What a helix-rich binder meets on a HEPN domain-containing protein

The surface that the binder covers is a stretch of helix and loop where three kinds of chemistry sit side by side: an acidic patch, a greasy middle and a basic end. It belongs to a HEPN domain-containing protein from Cytophagales. Everything below, structures and outcomes alike, is computed; nothing has been measured, and whether any of these designs really binds is unknown.

Target sequence: MYDQKVNTTFDQADELFRIAQEELCKPEEDVVPYMVCRNAFKSVNKYLTAFLLKHGMDIHASMSLEVLLDACRQIDPAFNELNLNLLYSTGEKEDVWMDMGTVNEYIALAKQTRQMVGQEE

Starting binder: MSELSEEERRRLVRETRKKLIARAFILVDEMLPLRPDISAEEVYEFIRENFPEIIRGFGGHLSPEEAAEVLEEFERHGPRLVERLRRYIRRQRR

Folding the sequences together gives this model.
């Protein structure tokens, strides 16, 4: 049951990341930046959640991404190398949605987060 | 005034349409926790029905002709957007 919940959460993160990647693979004129950034953001949240669940943490829906990352760092200092500041302050502004540089950074952070969480195995 | 090149005007129309599409997905993300049964069609129609207010919220200064072009382009791709919204809603519930 517990391992199933961890695996399910990680698979949900993967699906969200896949949605973001599928959008980014479209021709640039067809890409909707919101779709990329929001789903990448959600995937990072779910990856960190899966890591914390694996280590027995209680996860509340109200926990911010910053709180989740801090908790991950308490368990594994490798997470000090993960810098999610971009995700804390810009995810809701429509101007962010039109900047392809920011879009690519969101994807890179989701990929890095996935790699760190998956390496624990 | 007529300071925008045709290329710049096309870009403005395209970017504004992308913001409308983004608004539709934002609406889905905001409404699913409150109304799990919300449909893609309801979301699309809300954007269409409130187009002037939504466009004004973007802070741009579209001429009436530019706004009409944005709406025309948005509606021309409406069936595709509805299908994208339907698929998105389904995947969020997984």
């Amino acid at each position: 049951m517990y391992d199933q919940k961890v695996n399910t959460t990680f698979d949900q993160a993967d699906e969200l990341f896949r949605i973001a990647q599928e959008e980014l693979c479209k021709p640039e004129e067809d890409v909707v930046p919101y779709m990329v950034c929001r789903n990448a953001f959600k995937s990072v949240n779910k990856y960190l959640t899966a890591f914390l669940l694996k280590h027995g943490m209680d996860i509340h829906a109200s926990m911010s991404l910053e709180v989740l990352l801090d908790a991950c760092r308490q368990i594994d200092p490798a997470f000090n190398e993960l810098n999610l500041n971009l995700l804390y302050s810009t995810g809701e502004k429509e101007d962010v949605w039109m900047d392809m540089g920011t879009v690519n950074e969101y994807i890179a952070l989701a990929k890095q987060t996935r790699q760190m969480v998956g390496q624990e195995e | 005034m007529s300071e925008l090149s045709e290329e710049e005007r096309r870009r403005l129309v395209r970017e504004t349409r992308k913001k409308l599409i983004a608004r539709a997905f934002i609406l889905v993300d905001e409404m699913l926790p409150l109304r799990p049964d919300i449909s893609a069609e309801e979301v699309y129609e809300f954007i269409r029905e409130n187009f002037p207010e939504i466009i004004r919220g973007f802070g741009g200064h579209l001429s009436p002709e530019e706004a009409a072009e944005v709406l025309e382009e948005f509606e021309r791709h409406g069936p595709r957007l509805v299908e994208r919204l339907r698929r998105y809603i389904r995947r969020q519930r997984r």

On the target, Glu23, Glu28, Glu29 and Asp30 supply the acid, Val31, Val32, Pro33, Tyr34 and Met35 the grease, and Arg38 and Lys42 the positive charge. The starting binder meets them with its first and third helices. Each candidate below carries a few swaps and is compared with the template, the best design so far; a candidate that beats the template replaces it.

Q: In the first helix, Arg14 barely reaches target Glu29, while Asp29 hydrogen-bonds to target Tyr34 and forms salt bridges with target Arg38 and Lys42. In the third helix, Gln92 hydrogen-bonds to target Lys42. What do Arg14Leu, Asp29Glu and Gln92Glu do together?

A: This candidate is predicted to bind better, and it becomes the template. Leu14 now rests against target Glu29, Glu29 keeps a salt bridge with target Arg38, and Glu92 forms one with target Lys42. A likely contribution is the added negative charge at 92, facing a basic part of the target, though the three swaps can't be separated.

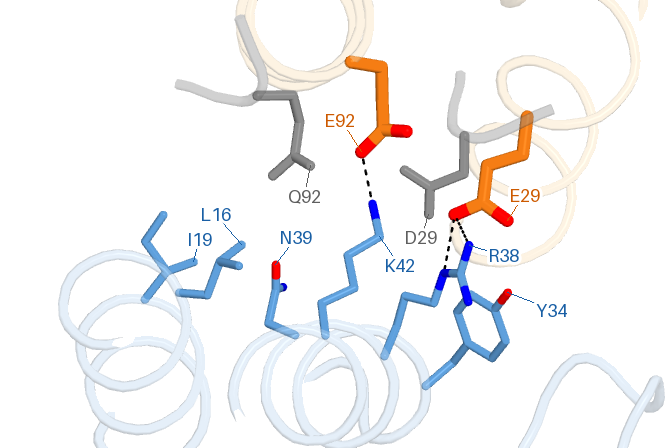
Asp29Glu and Gln92Glu near target Tyr34, Arg38 and Lys42, with the old side chains in gray, the new ones in orange and the target in blue. The close-ups each come from a single predicted structure, whose polar contacts are dashed; the discussion ignores those that don't recur across predictions.

Q: Three basic residues of the first helix change next: Arg17Ala, Lys19Ala and Arg23Lys. Arg17 grazes target Glu29, Arg23 grazes target Glu94, and Lys19 has no steady contact. How much do they matter?

A: The candidate is predicted to bind far worse, so the template stays. The model finds no docking it can trust, which leaves no new contacts to read. One plausible factor is the loss of two positive charges beside an acidic surface.

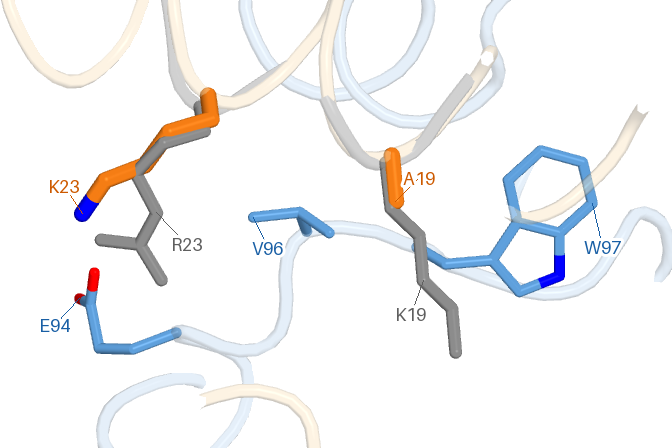
Lys19Ala and Arg23Lys, laid onto the earlier design's pose, near target Glu94, Val96 and Trp97.

Q: What follows from Leu14Phe, Arg84Ile and Glu92Tyr? Leu14 lies against target Glu29; in the third helix, Arg84 pairs with target Glu23, though close to the like charge of target Lys26, and Glu92 pairs with target Lys42.

A: Binding is predicted to be far worse, and the template is kept. No reliable arrangement of the two proteins emerges. Ile84 and Tyr92 can't form the salt bridges of the charged residues they replace, which may be part of the trouble.

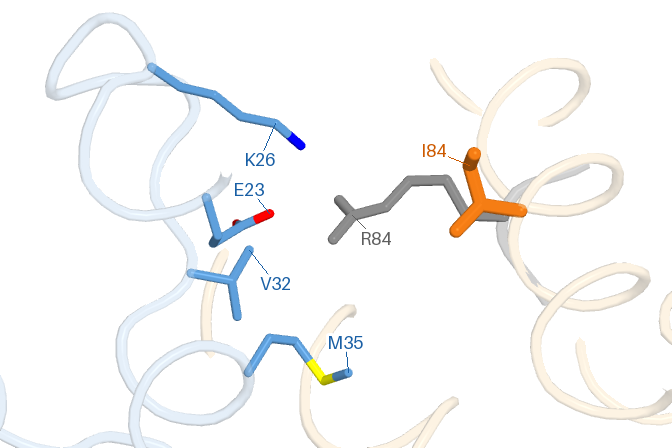
Arg84Ile, laid onto the earlier design's pose, near target Glu23, Lys26, Val32 and Met35.

Q: Lys18, in the first helix, hydrogen-bonds to the backbone of target Glu28 and Val31 and lies along target Glu29 and Val31. Arg23 only brushes target Glu94. Can both become greasy, as Lys18Val and Arg23Leu?

A: Far worse binding is predicted, and the template doesn't change. The predicted docking is too uncertain to show what the new residues touch. Valine has no polar group in its side chain to replace the hydrogen bonds of Lys18, a probable cost, but Arg23Leu may share the blame.

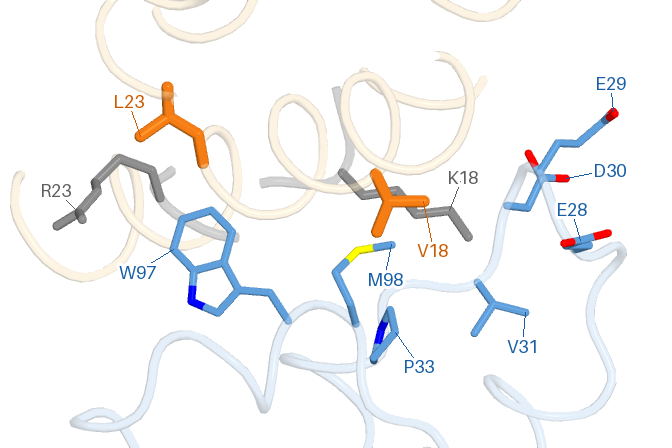
Lys18Val and Arg23Leu near target Glu28, Glu29, Val31, Pro33 and Trp97.

Q: Met31, at the end of the first helix, and Ser39, in a loop, touch nothing on the target. Tyr88, in the third helix, lies against target Met35 and hydrogen-bonds to target Lys42. What happens with Met31Gln, Ser39Thr and Tyr88Phe?

A: The candidate is predicted to bind better and takes over as the template. Phe88 now lies against target Arg38, Glu92 moves its salt bridge from target Lys42 to Arg38, and Arg84 gains a hydrogen bond to the backbone of target Asp30. These shifts may outweigh the lost tyrosine hydrogen bond; Gln31 and Thr39 still make no contact, so any part they play is hidden.

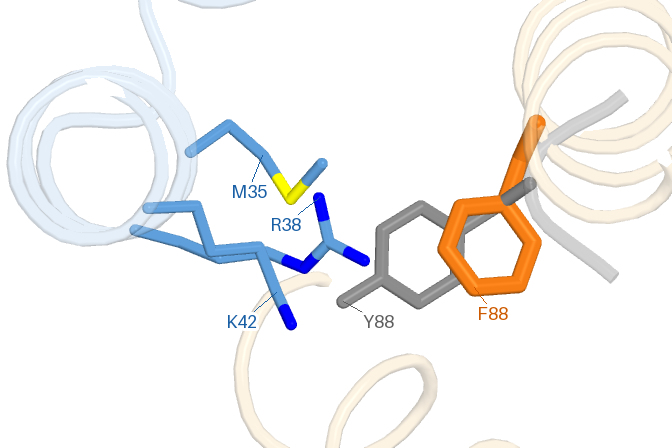
Tyr88Phe near target Met35, Arg38 and Lys42.

Q: Next come Lys18Ala, Ala22Ser and Arg94Ala. Lys18 still holds the backbone of target Glu28 and Val31, Ala22 in the same helix sits on target Tyr34, and Arg94, at the chain's end, pairs with target Glu15. Are these contacts needed?

A: This set is predicted to bind worse, and the template stands. Ala18 only grazes target Val31 and Pro33, Ser22 reaches target Tyr34 and Met98, and Ala94 touches nothing. The lost hydrogen bonds and salt bridge probably weigh more than the small gain around Ser22.

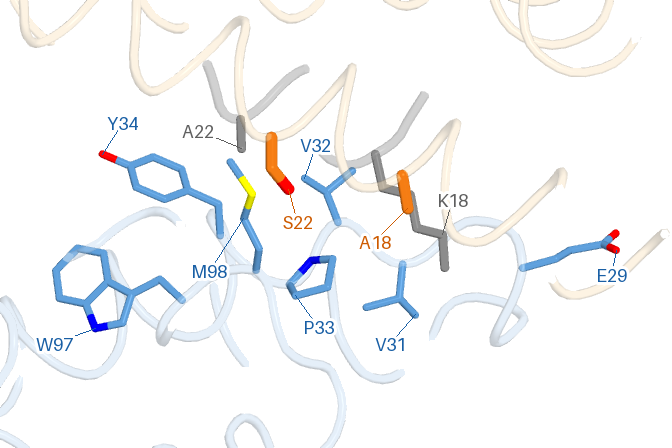
Lys18Ala and Ala22Ser near target Glu29, Val31, Pro33, Tyr34 and Met98.

Q: Arg17 now hydrogen-bonds to the backbone of target Glu29, while Lys19, two places along the first helix, has no steady contact. What do Arg17Leu and Lys19Arg change?

A: The prediction is of far worse binding, so neither swap is carried forward. The model is unsure how the partners would meet. Lys19Arg keeps its charge, so the lost charge and hydrogen bonding at 17 look the likelier cause, though this isn't tested alone.

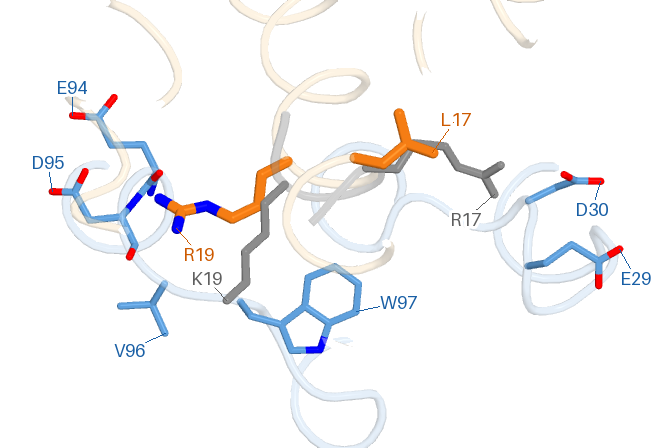
Arg17Leu and Lys19Arg, laid onto the earlier design's pose, near target Glu29, Asp30, Glu94 and Trp97.

Q: Do residues away from the target matter? Asp37Gly lies in a loop and Glu66Thr in the third helix, and neither original residue touches the target.

A: Even so, the candidate is predicted to bind far worse, and the template remains. Gly37 and Thr66 make no contact either, so the interface doesn't explain the result. An effect on the binder's own fold is possible, but nothing here shows it.

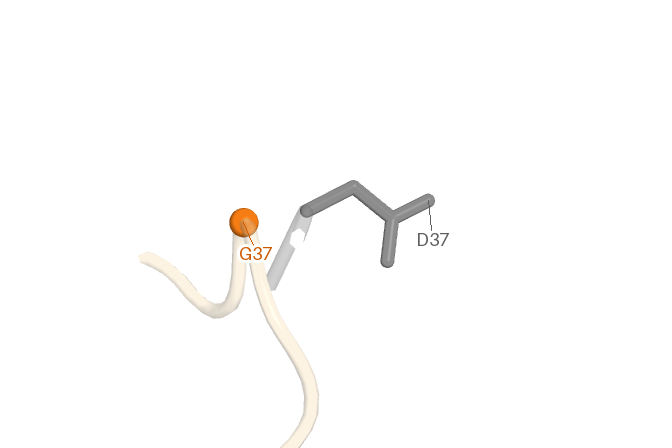
Asp37Gly, with no target residue close enough to be drawn.

Q: Phe25, in the first helix, lies against target Met35. In the third helix, Arg84 pairs with target Glu23 and hydrogen-bonds to the backbone of target Asp30, and Arg91 rests on target Ile19, near the like charge of target Arg18. What do Phe25Met, Arg84His and Arg91Tyr do?

A: Binding is predicted to be far worse, and the template is unchanged. The binder shifts on the surface: Met25 touches target Tyr34, Met35 and Arg38, His84 meets target Ile19 and Met35, and Tyr91 meets target Gln12, with a hydrogen bond from its own backbone to target Lys46. The loss of Arg84's salt bridge, along with one between Arg80 and target Asp30, may explain much of the drop.

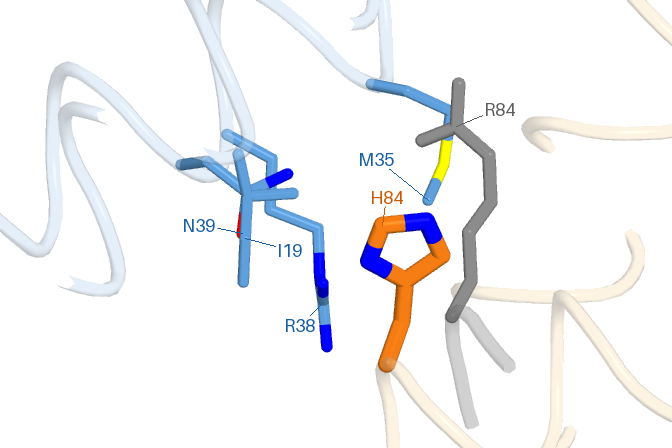
Arg84His, with the old binder laid onto the new pose, near target Ile19, Met35 and Arg38.

Q: Three greasy residues of the first helix change together: Leu14Ile, Ile21Met and Ile26Lys. They lie against target Glu29, Val32 and Tyr34 respectively. Does the helix tolerate this?

A: A far worse binder is predicted, and the template holds. The two chains aren't placed with any certainty. Ile26Lys puts a charge where a greasy side chain met an aromatic ring, a reasonable suspect among the three.

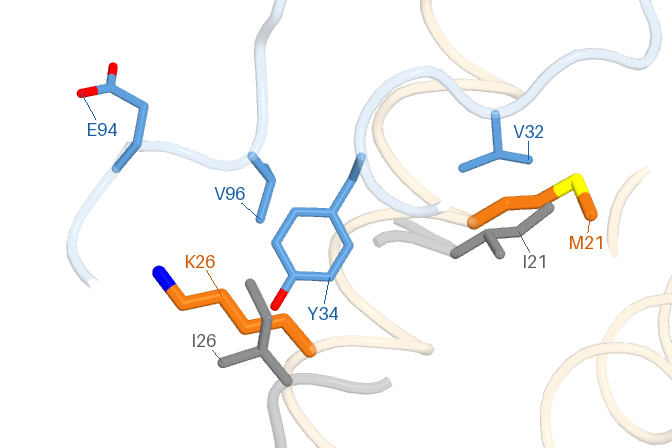
Ile26Lys and Ile21Met near target Val32, Tyr34, Glu94 and Val96.

Q: What about Ile26Phe, Glu29Lys and Arg91Asp? In the first helix, Ile26 covers target Tyr34 and Glu29 pairs with target Arg38; in the third, Arg91 rests on target Ile19.

A: This candidate, too, is predicted to bind far worse, leaving the template in place. No dependable contacts can be described. Lys29 would bring positive charge toward target Arg38, so repulsion is a likely contributor.

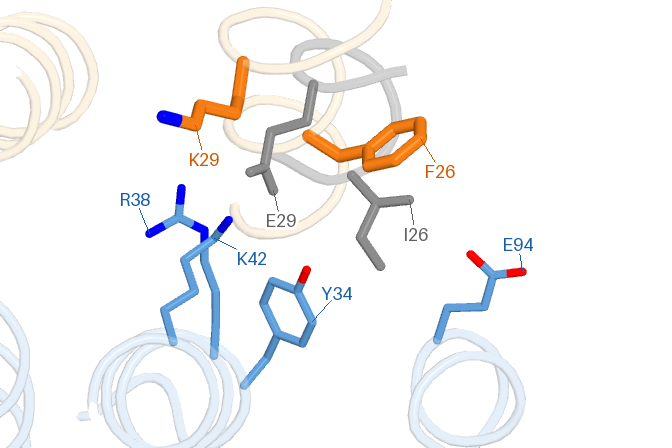
Glu29Lys and Ile26Phe, laid onto the earlier design's pose, near target Tyr34, Arg38, Lys42 and Glu94.

Q: Suppose Leu14Gln, Lys18Arg and Glu30Arg are made in the first helix. Leu14 rests on target Glu29, Lys18 hydrogen-bonds to the backbone of target Glu28 and Val31, and Glu30 has no steady contact. Is a new charge at 30 useful?

A: The set as a whole is predicted to bind worse, and the template is retained. Arg30 does form a salt bridge with target Glu94, but Gln14 barely touches target Glu29, and Arg18 keeps only the hydrogen bond to target Glu28. The gain at 30 perhaps fails to repay the losses at 14 and 18.

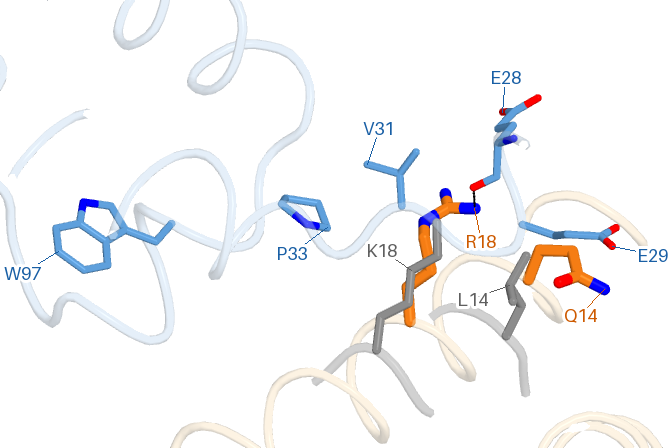
Lys18Arg and Leu14Gln near target Glu28, Glu29, Val31 and Pro33.

Q: The same three contact positions, 26, 29 and 91, now receive Ile26His, Glu29Asn and Arg91Phe. The old residues still meet target Tyr34, Arg38 and Ile19. Do these replacements fit?

A: The model expects far worse binding, and the template carries on. Its docking is again too doubtful to interpret. Asn29 is neutral and can't form a salt bridge with target Arg38, which is one likely loss among several.

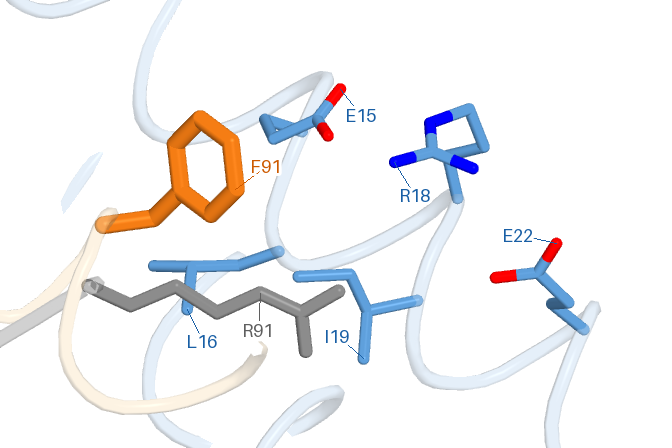
Arg91Phe near target Glu15, Arg18, Ile19 and Glu22.

Q: Glu15, in the first helix, makes no steady contact, and Arg87, in the third, sits near the like charge of target Lys26. What do Glu15Asp and Arg87Glu bring?

A: Predicted binding is about the same, so the template is kept. Asp15 and Glu87 touch nothing steadily. Arg11 gains a salt bridge with target Glu28, while Arg84 loses its hydrogen bond to the target's backbone; gains and losses may roughly cancel.

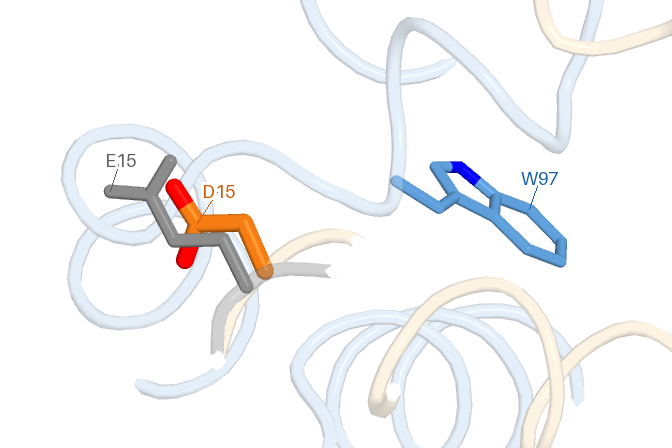
Glu15Asp near target Trp97.

Q: Can Phe25His and Ile26Leu replace two neighbors in the first helix that lie against target Met35 and Tyr34?

A: The candidate is predicted to bind about as well as the template, which therefore stays. His25 still meets target Met35 and Leu26 still meets target Tyr34. Keeping a ring at 25 and a greasy chain at 26 probably preserves these contacts.

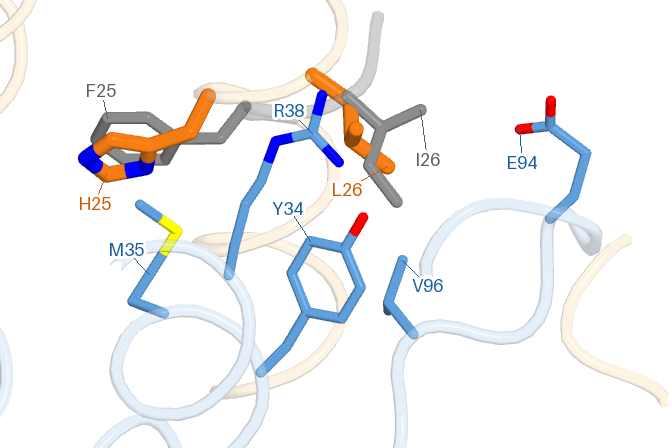
Ile26Leu and Phe25His near target Tyr34, Met35, Arg38 and Val96.

Q: Glu29 and Glu92, one on each contacting helix, both pair with target Arg38. What if they become Glu29Pro and Glu92Leu?

A: Much worse binding is predicted, and the template survives. No trustworthy docking appears. Both negative charges facing target Arg38 are gone, a likely reason, and proline also tends to disrupt a helix.

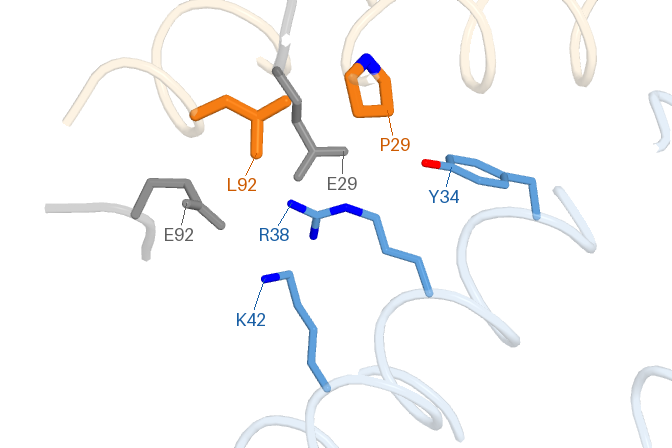
Glu29Pro and Glu92Leu near target Tyr34, Arg38 and Lys42.

Q: In the first helix, Glu15 touches nothing and Ala22 sits on target Tyr34. What is the effect of Glu15Asn and Ala22Gly?

A: The pair is predicted to bind better and becomes the template. Gly22 only grazes target Val32, Tyr34 and Met98, and Asn15 makes no contact. Phe25 now also meets target Tyr34, and Phe88 meets target Met35. The smaller residue at 22 may let the helix settle closer, but the contacts don't prove it.

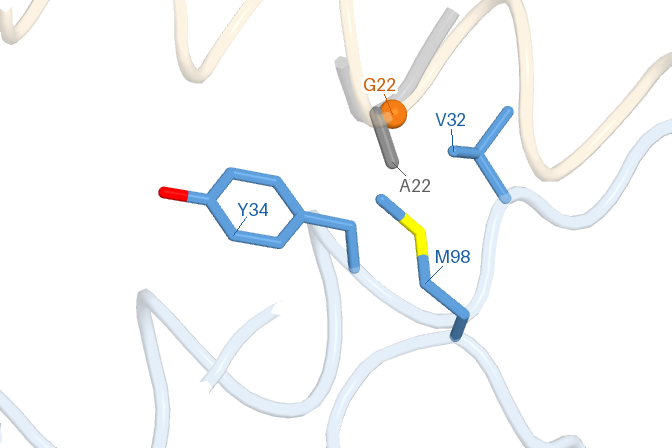
Ala22Gly near target Val32, Tyr34 and Met98.

Q: Lys18 holds the target's backbone at Glu28 and Val31, Ile21 covers target Val32, and Ile26 touches target Tyr34 and Glu94. How does the first helix fare with Lys18Glu, Ile21Ala and Ile26Thr?

A: It is predicted to bind far worse, and the template stays put. The docking can't be relied on. Glu18 would set negative charge against the target's acidic patch, and Ala21 offers less greasy surface; either could contribute.

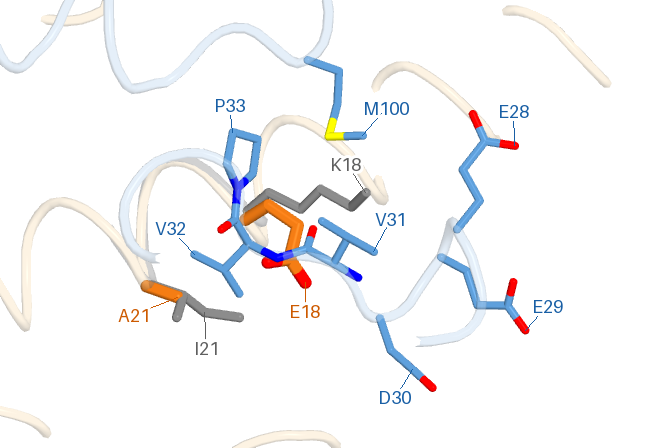
Lys18Glu and Ile21Ala, laid onto the earlier design's pose, near target Glu28, Glu29, Val31 and Val32.

Q: Arg23 barely touches target Glu94 and Met98, and Phe25 lies on target Tyr34 and Met35. What do Arg23Lys and Phe25Trp do in this first helix?

A: They are predicted to bind far worse, so the template is not replaced. Yet Lys23 gains a salt bridge with target Glu94, and Trp25 meets the same two residues as before. The contacts don't explain the result; the larger ring at 25 may fit poorly, but that is a guess.

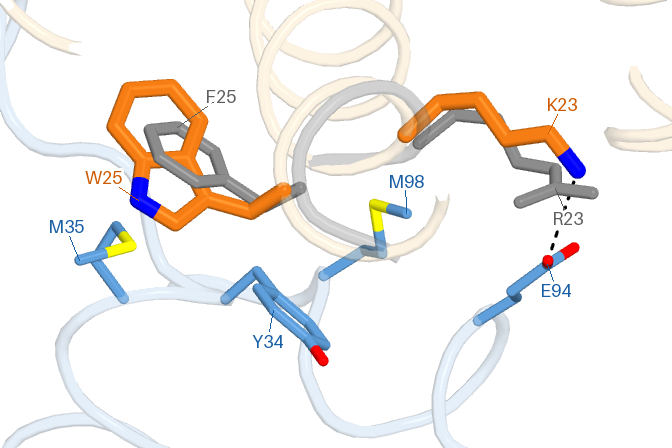
Phe25Trp and Arg23Lys near target Tyr34, Met35, Glu94 and Met98.

The best design overall is therefore the template that includes Asn15 and Gly22. It differs from the start by Arg14Leu, Glu15Asn, Ala22Gly, Asp29Glu, Met31Gln, Ser39Thr, Tyr88Phe and Gln92Glu, and is predicted to bind far better.

Final binder: MSELSEEERRRLVLNTRKKLIGRAFILVEEQLPLRPDITAEEVYEFIRENFPEIIRGFGGHLSPEEAAEVLEEFERHGPRLVERLRRFIRRERR

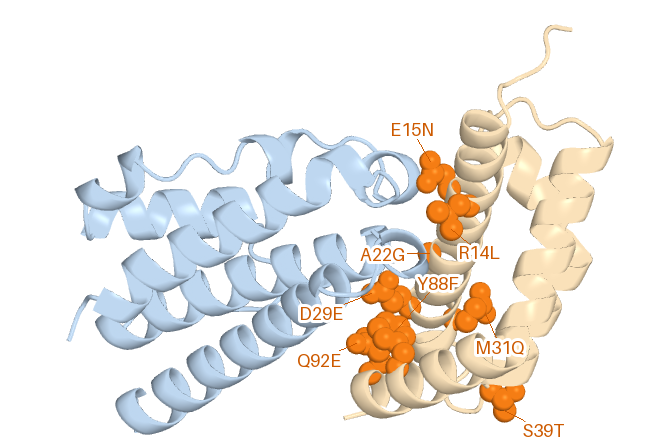
The whole final complex, target in pale blue and binder in pale orange, with the side chains that differ from the start as orange spheres.

What does this target want from a binder? Every candidate combines swaps, so these lessons are what the predictions favor, not proof for single residues. Against the target's acidic patch, they favor lysine at 18 and arginine at 17 and 84; every set that changes one of these is predicted to bind worse or far worse. Arg23 follows the same pattern, though its contacts are slight.

Against the greasy middle, they favor leucine at 14, isoleucine at 21 and 26, and phenylalanine at 25 and 88. Leucine at 26 and histidine at 25 seem tolerable together, while sets with a charged or polar residue at 26 do far worse. Glycine at 22 appears in the final design, but its benefit can't be separated from that of Asn15.

Facing target Arg38 and Lys42, glutamate suits 29 and 92; the sets that remove either charge are predicted to bind far worse. The main things to avoid are negative charge near the acidic patch, positive charge near Arg38 and loss of greasy cover over Val32 and Tyr34. Residues away from the interface also deserve care, as the set with Gly37 and Thr66 shows.